# A Three-Helix Minibinder on Single-Stranded DNA-Binding Protein, Swap by Swap

The target is a single-stranded DNA-binding protein, or possibly one domain of it. Proteins of this family coat and protect exposed single DNA strands.

Target sequence: MNKCTQIGRLTKDPETRILAGDNSVTKFTLAVQRRGKKDVADFIPCVAFGKTGEIISAHCKKGAKIGVNGHLQSGSYKAQDGTMKYTLDLIVDEFEFCDSIQR

The site is mostly β-strand. Leu19, Val25, Val47, Phe49 and Ile91 offer greasy surface, Tyr77 adds an aromatic ring, and Asn23 is polar. Charge comes from Arg17 and Lys27 on one side of the ledger, and Asp22 and Asp89 on the other.

The binder is a 72-residue minibinder: a leading loop, then three helices. Helix 2 lies across the strands, with helices 1 and 3 adding contacts beside it.

Starting design: GGGLLFFAEANLNEKQIDEYADQLVEMNKVMNKLPKDSPRRMALLYTMLQMWKAHPEVVDRAEEKIAELRRQ

Backbone model:
């Protein structure tokens, strides 16, 4: 079973790349406060594909609070400096805006 | 996806950038034929993500190529 839930605030505006149509990828990072640790956050890299990411990107800026559900996916790539970078991304399946503004 | 997995090199020359960008263009064509929530389409989007992290210049070139094809 691979399930992950996080509630946190975006550290920066989301970044989105679109090749064409709904072939889009959105990246963002959530700062999640560590329980019992004032001023300590864990930084959770999140990825959303297609419309899910486009909605997040359209409505969220740096500091926005969002709840996400999904799964963790590991990977790797070779950075331009020649080093291997190992990644662990939360792939977003569902989300909810957590700010107090209602629509 | 098979066949479209790329292995990032530290530095890409212009020929390599162009070749990888062509692969992304073909991958985009395949994705356009798949259902939006298919596991295969998601796997191809994840491949795009890893290329974006490794060599954003390849993704830039692929976007340029797609835009050019649309003008023809």
């Amino acid at each position: 079973m691979n399930k992950c839930t996080q509630i946190g605030r975006l550290t920066k505006d989301p970044e989105t790349r679109i090749l064409a149509g709904d072939n889009s990828v959105t990246k963002f990072t959530l700062a999640v406060q560590r329980r019992g640790k004032k001023d300590v956050a864990d930084f959770i890299p999140c990825v959303a594909f297609g419309k899910t990411g486009e909605i997040i990107s359209a409505h969220c800026k740096k500091g926005a609070k969002i709840g996400v559900n999904g799964h963790l996916q590991s990977g790797s790539y070779k950075a331009q400096d020649g080093t291997m970078k190992y990644t662990l991304d939360l792939i977003v399946d569902e989300f909810e805006f957590c700010d107090s503004i209602q629509r | 996806g098979g066949g479209l997995l790329f292995f990032a090199e530290a530095n890409l020359n212009e020929k390599q950038i162009d070749e990888y960008a062509d692969q992304l263009v073909e991958m985009n064509k395949v994705m356009n034929k798949l259902p939006k929530d298919s596991p295969r389409r998601m796997a191809l989007l994840y491949t795009m993500l890893q290329m974006w992290k490794a060599h954003p210049e390849v993704v830039d070139r692929a976007e340029e190529k797609i835009a050019e094809l649309r003008r023809q």

Structures and binding changes here are all computed; no measurement has confirmed them. Each swap is made on the working design, the best so far, and is kept only if binding is predicted to improve.

## 1. Arg41Phe

Problem: Does Arg41Phe, on helix 2, weaken or strengthen the binder's grip on the target?

Solution: It is predicted to weaken it. Arg41 hydrogen-bonds to the target's Asn23, and Phe41 hardly meets that residue. Binder residues Met31 and Asn32 also lose their contacts with Asn23. A likely reason is that an aromatic ring cannot replace arginine's polar interaction.

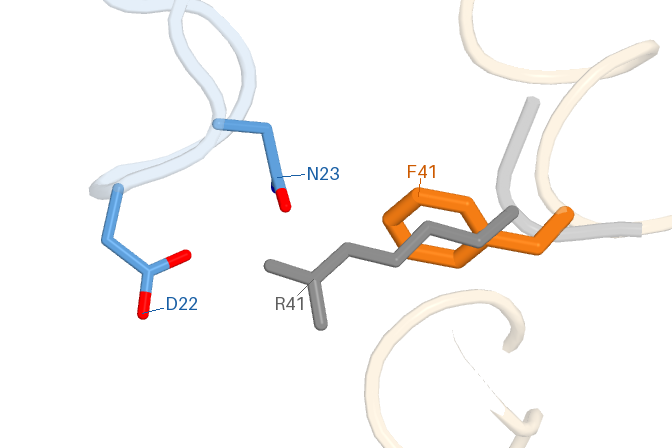
Close-up of Arg41Phe with the target's Asp22 and Asn23; the old side chain is gray, the new one orange and the target's residues blue. Here and below, any dashes link polar atoms that lie close in one sampled model; the discussion ignores those that don't recur across predictions.

## 2. Asn28Asp

Problem: Does the Asn28Asp variant, changed on helix 1, bind the target more or less avidly than the working design?

Solution: Less avidly, according to the prediction. Asn28 rests against the target's Leu19 and hydrogen-bonds to Asn23. Asp28 keeps both contacts, and its side chain adds a hydrogen bond to the backbone of Ala20. The contacts therefore don't explain the loss.

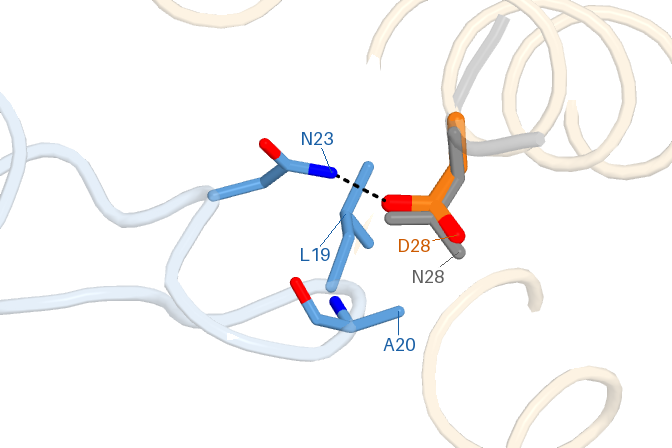
Close-up of Asn28Asp with the target's Leu19, Ala20 and Asn23.

## 3. Ala62Ser

Problem: What does Ala62Ser, on helix 3, do to the interaction with the target?

Solution: It is predicted to loosen it greatly. Ala62 only grazes the target's Leu19, and Ser62 makes no lasting contact. Elsewhere, the binder's Lys36 loses its salt bridge with Asp22, and Tyr46 comes away from Phe49. Why so small a swap goes with such wide losses is unclear from the contacts.

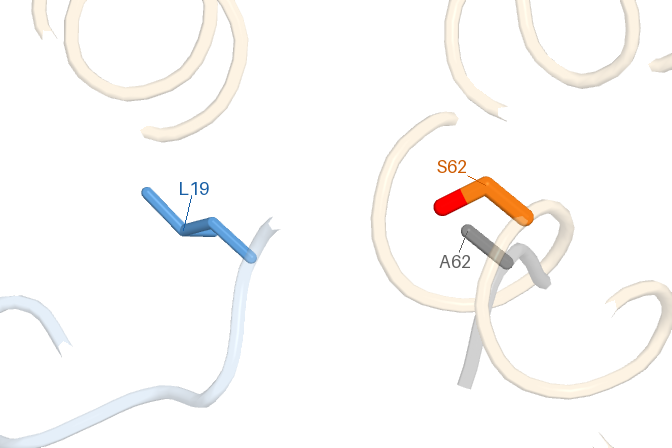
Close-up of Ala62Ser with the target's Leu19.

## 4. Ala8Tyr

Problem: If we introduce Ala8Tyr in the leading loop, does binding go down?

Solution: No, it is predicted to hold steady. Ala8 has only a glancing contact with the target's Lys78. Tyr8 reaches further, hydrogen-bonding to Ser76 and resting against Ser76 and Met84. Those extra contacts bring no predicted gain, and the pose doesn't show why.

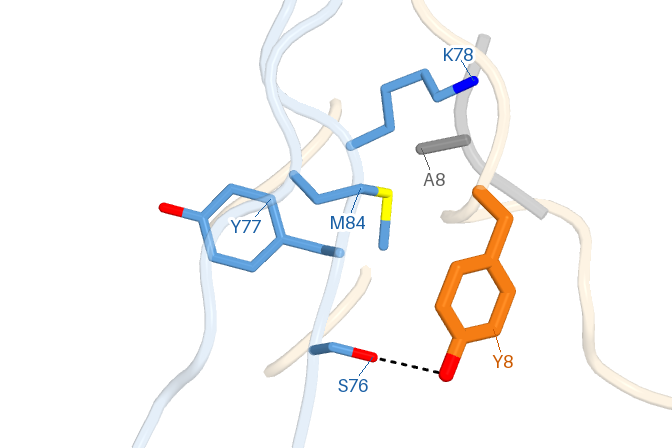
Close-up of Ala8Tyr with the target's Ser76, Tyr77, Lys78 and Met84.

## 5. Met48Gly

Problem: Does the Met48Gly variant, changed on helix 2, hold on to the target more tightly?

Solution: Seemingly not; its grip is predicted to loosen. Met48 lies against the target's Arg17, Leu19 and Val25, while Gly48 keeps only a faint touch on Leu19. Glu63 picks up contacts with Ile18, but binding still falls. Glycine has no side chain, which probably leaves this greasy patch poorly covered.

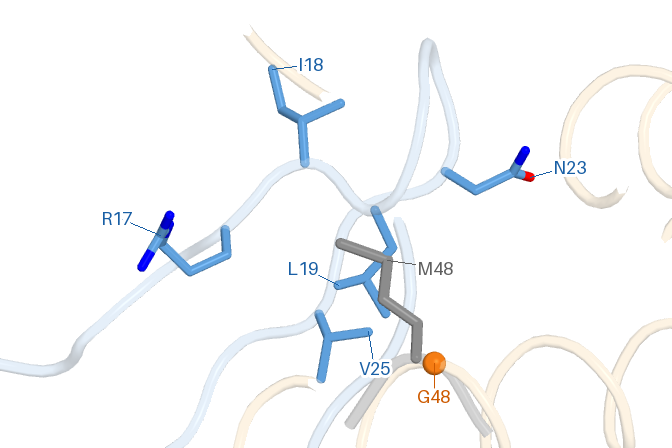
Close-up of Met48Gly with the target's Arg17, Ile18, Leu19, Asn23 and Val25.

## 6. Asn28Met

Problem: Returning to helix 1, does Asn28Met weaken or strengthen the grip on the target?

Solution: It weakens it, and by a large margin, in the prediction. Met28 stays against the target's Leu19 and adds Ala20, but the hydrogen bond to Asn23 disappears. Binder residues Tyr46 and Met48 also lose greasy contacts. Losing the polar partner for Asn23 may contribute, though Asp28 kept that bond and still fell short, so it can't be the whole story.

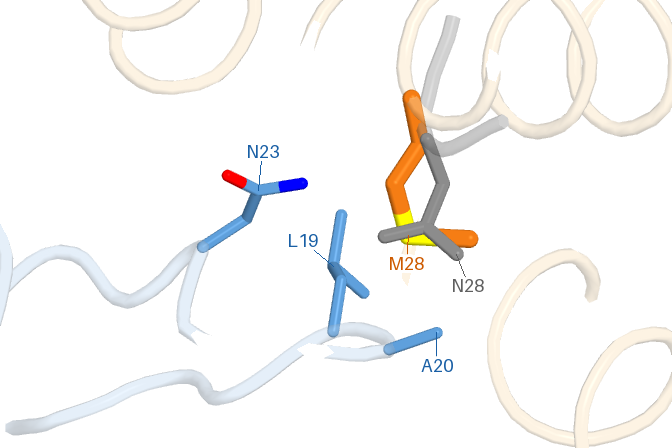
Close-up of Asn28Met with the target's Leu19, Ala20 and Asn23.

## 7. Tyr46His

Problem: Is the Tyr46His variant, changed on helix 2, a more or less avid binder than the working design?

Solution: Less avid, by prediction. Tyr46 covers the target's Phe49, Gln73 and Ile91, and its side chain hydrogen-bonds to the backbone of Ser74. His46 meets only Gln73, by packing and a hydrogen bond. The smaller, more polar ring probably suits the greasy neighbors less well.

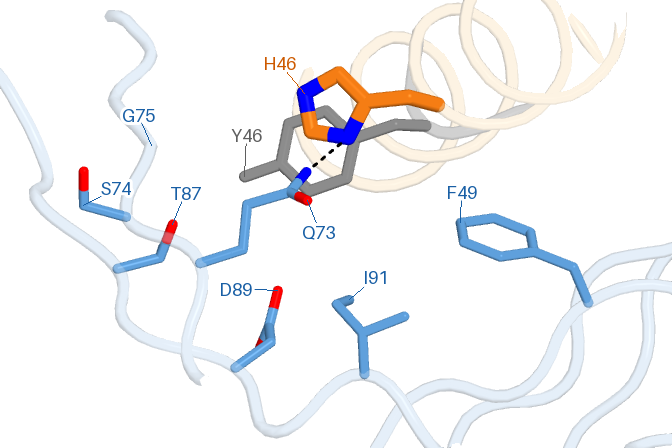
Close-up of Tyr46His with the target's Phe49, Gln73, Ser74, Gly75, Thr87, Asp89 and Ile91.

## 8. Ala54Val

Problem: What does Ala54Val, near the end of helix 2, do to the interaction?

Solution: It loosens it severely, the model predicts. Both Ala54 and Val54 sit against the target's Tyr77. Around the swap, however, Lys53 loses its packing on Tyr77, and Gln50 loses its hydrogen bond to the backbone of Ser76. The added bulk may be disturbing these neighbors.

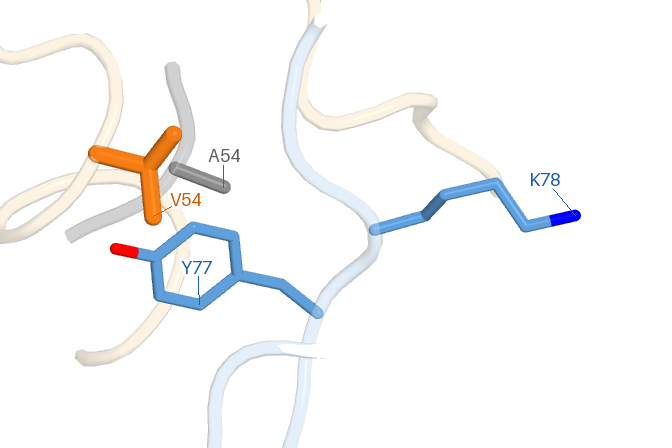
Close-up of Ala54Val with the target's Tyr77 and Lys78.

## 9. Tyr46Ala

Problem: If we introduce Tyr46Ala, does binding drop?

Solution: Yes, a drop is predicted. Ala46 barely reaches the target's Phe49 and Gln73, and the contacts with Ile91 and the Ser74 backbone are gone. As with His46, the likely cause is lost coverage: a methyl group is far smaller than tyrosine's ring.

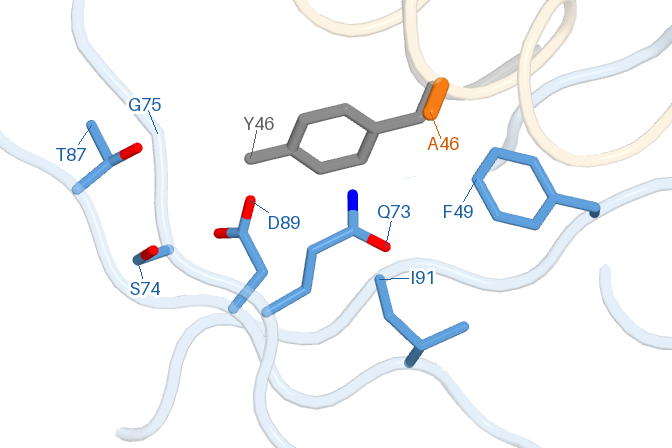
Close-up of Tyr46Ala with the target's Phe49, Gln73, Ser74, Gly75, Thr87, Asp89 and Ile91.

## 10. Leu45Ala

Problem: Does the Leu45Ala variant, also on helix 2, cling to the target more tightly?

Solution: Seemingly not; the prediction is a looser grip. Leu45 spans the target's Asn23, Val25 and Phe49, but Ala45 keeps only Phe49. Nearby, Met48 also leaves Arg17 and Val25. The shorter side chain probably fills less of this greasy surface.

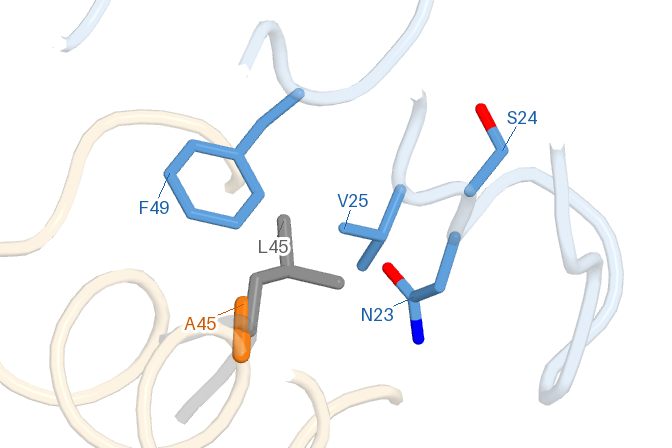
Close-up of Leu45Ala with the target's Asn23, Ser24, Val25 and Phe49.

## 11. Ala54Ile

Problem: Does Ala54Ile weaken or strengthen the binder's hold?

Solution: It weakens it greatly, by prediction. Ile54 still rests on the target's Tyr77, yet Lys53 loses its packing there, and Gln50 and Glu57 lose their hydrogen bonds to the Ser76 backbone and Gln80. As with Val54, extra bulk seems poorly tolerated.

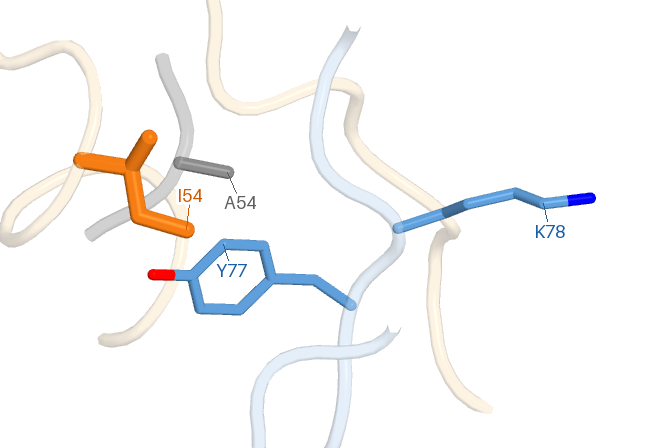
Close-up of Ala54Ile with the target's Tyr77 and Lys78.

## 12. Glu63Gln

Problem: Does the Glu63Gln variant, changed on helix 3, bind more or less avidly than the working design?

Solution: More avidly, the prediction says, so Gln63 is carried forward. Glu63 forms a salt bridge with the target's Arg17. Gln63 gives that up, and its side chain hydrogen-bonds to the backbone of Ile18 instead. Asp60 still pairs with Arg17, which may be why a neutral residue is affordable here.

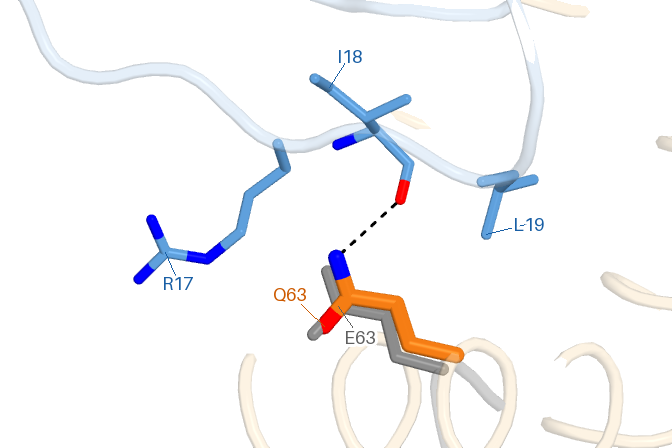
Close-up of Glu63Gln with the target's Arg17, Ile18 and Leu19.

## 13. Met48Leu

Problem: With Gln63 in place, what does Met48Leu do to the interaction?

Solution: Nothing notable; binding is predicted to hold, and Met48 stays. Leu48 keeps the target's Leu19 and Val25 but loses Arg17. Unlike glycine, leucine is still a sizeable greasy side chain, which probably preserves what matters here.

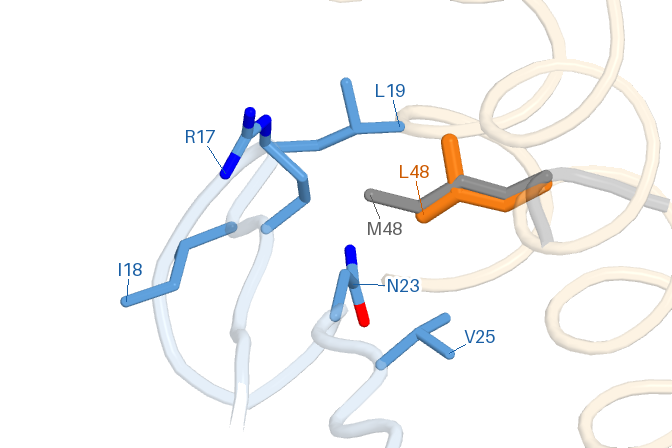
Close-up of Met48Leu with the target's Arg17, Ile18, Leu19, Asn23 and Val25.

## 14. Gln23Arg

Problem: If we introduce Gln23Arg on helix 1, does binding go down?

Solution: No, the prediction is essentially unchanged. Neither Gln23 nor Arg23 makes a steady contact with the target, so the new positive charge has no evident partner across the interface.

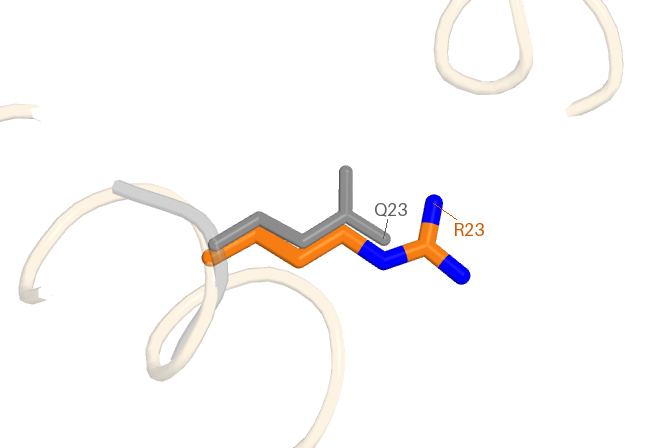
Close-up of Gln23Arg, with no target residue close enough to be drawn.

## 15. Ile66Val

Problem: Does the Ile66Val variant, changed on helix 3, grip the target more tightly?

Solution: Seemingly not; a much looser grip is predicted. Ile66 rests on the target's Leu19, whereas Val66 meets Gly21 instead. Asn28 also leaves Leu19, Asn32 loses its hydrogen bond to Asn23, and Lys36 loses its salt bridge with Asp22. Valine's shorter side chain may fill the space beside Leu19 less well.

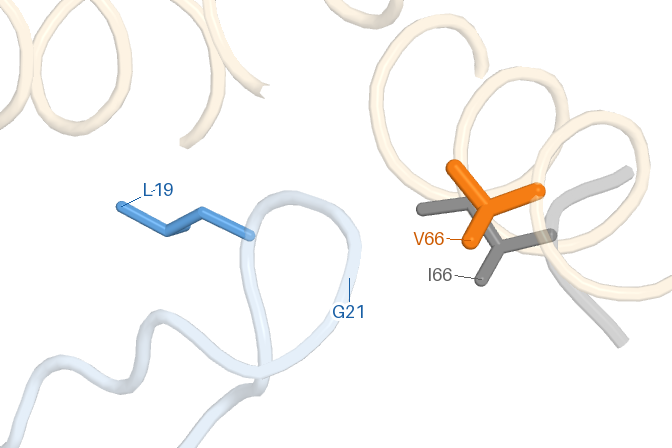
Close-up of Ile66Val with the target's Leu19 and Gly21.

## 16. Lys53His

Problem: Does Lys53His, on helix 2, weaken or strengthen the grip on the target?

Solution: It is predicted to weaken it greatly. Lys53 lies along the target's Tyr77 and forms a salt bridge with Asp89. His53 keeps Tyr77 and adds Thr87, but has only a hydrogen bond to Asp89. Histidine is mostly uncharged at neutral pH, so weaker charge pairing is a plausible cause.

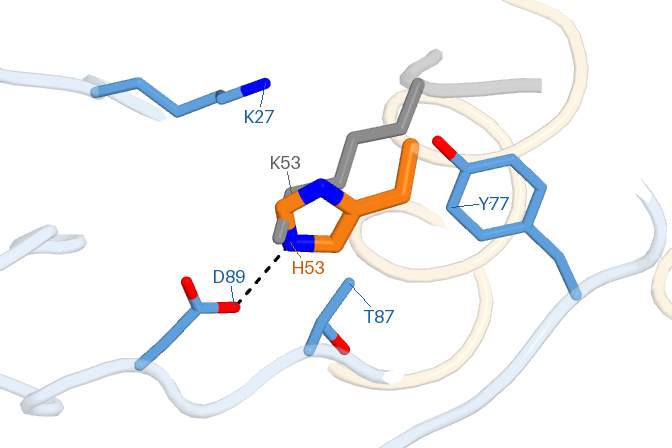
Close-up of Lys53His with the target's Lys27, Tyr77, Thr87 and Asp89.

## 17. Arg41Lys

Problem: Is the Arg41Lys variant a more or less avid binder than the working design?

Solution: More avid, by prediction, so Lys41 joins Gln63 in the working design. Here Arg41 hydrogen-bonds to the target's Asn23 and to the backbone of Asp22. Lys41 keeps the Asn23 bond and forms a salt bridge with Asp22, while Lys36 loses its own. Direct charge pairing at position 41 may be the benefit.

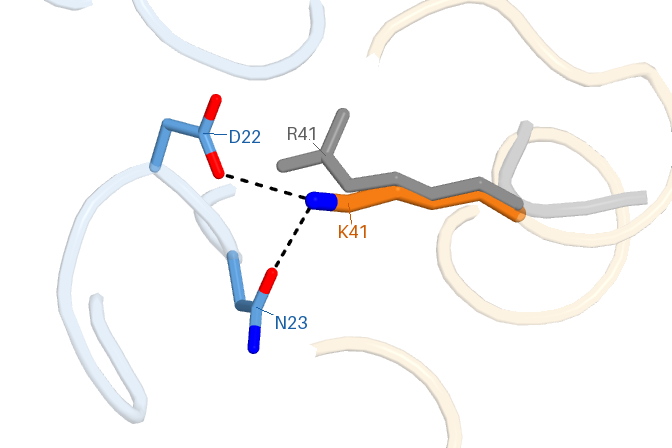
Close-up of Arg41Lys with the target's Asp22 and Asn23.

## 18. Glu9Ser

Problem: What does Glu9Ser, in the leading loop, do to the interaction?

Solution: Nothing notable is predicted. Glu9 makes only a marginal contact with the target's Lys78, and Ser9 makes no steady one. With so little at stake, an unchanged result is unsurprising.

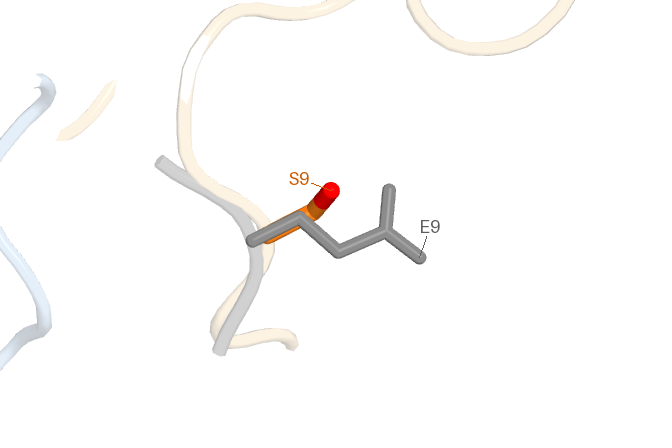
Close-up of Glu9Ser, with no target residue close enough to be drawn.

## 19. Ala54Glu

Problem: If we introduce Ala54Glu, does binding suffer?

Solution: Yes, it is predicted to drop. Glu54 still touches the target's Tyr77, but the hydrogen bond from residue 54's backbone to Gln80 is lost. Gln50 also loses its bond to Thr87, and Leu45 its packing on Val25. Like Val54 and Ile54, Glu54 is bulkier than alanine, which may be the shared problem.

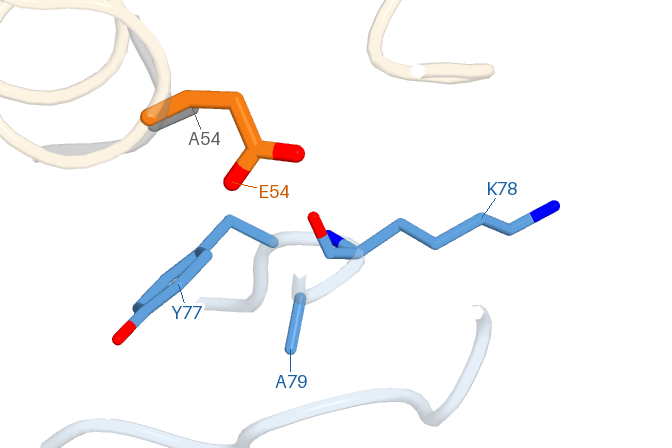
Close-up of Ala54Glu with the target's Tyr77, Lys78 and Ala79.

## The best design

The overall best is the starting design with Glu63Gln and Arg41Lys, predicted to bind far better than the start.

Final design: GGGLLFFAEANLNEKQIDEYADQLVEMNKVMNKLPKDSPRKMALLYTMLQMWKAHPEVVDRAQEKIAELRRQ

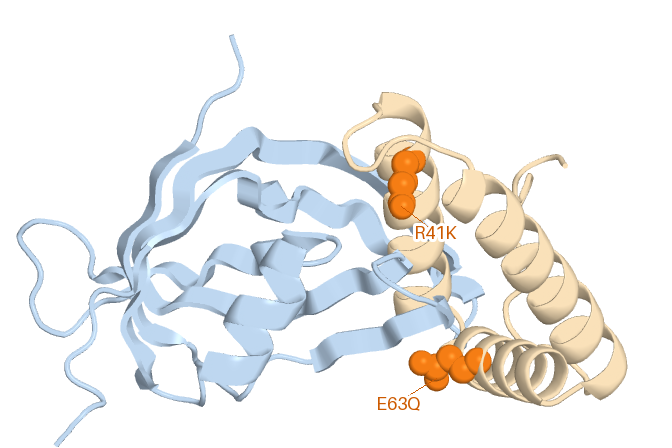
The whole final complex, target pale blue and binder pale orange, with the side chains that differ from the start as orange spheres.

## What this target wants from a binder

The predictions favor a helix 2 that covers the greasy strands. Position 45 wants leucine rather than alanine, to span Asn23, Val25 and Phe49. Position 46 wants tyrosine's broad ring near Phe49 and Ile91. Position 48 needs a sizeable greasy side chain: methionine and leucine look equivalent, and glycine falls short. On helix 3, isoleucine at 66 is favored over valine beside Leu19.

Charge and polarity matter at particular points. Lysine at 53 suits Asp89, and lysine at 41 suits Asp22 and Asn23. At 63, glutamine is favored over glutamate, with Asp60 still facing Arg17. Asparagine at 28 beats both aspartate and methionine, though contacts alone don't say why.

Avoid bulk at position 54, where valine, isoleucine and glutamate all lose out to alanine. Leave Ala62 alone too, since even serine is predicted to be costly. Positions 8, 9 and 23 look tolerant of the swaps tried, so they offer freedom but, so far, no predicted gain.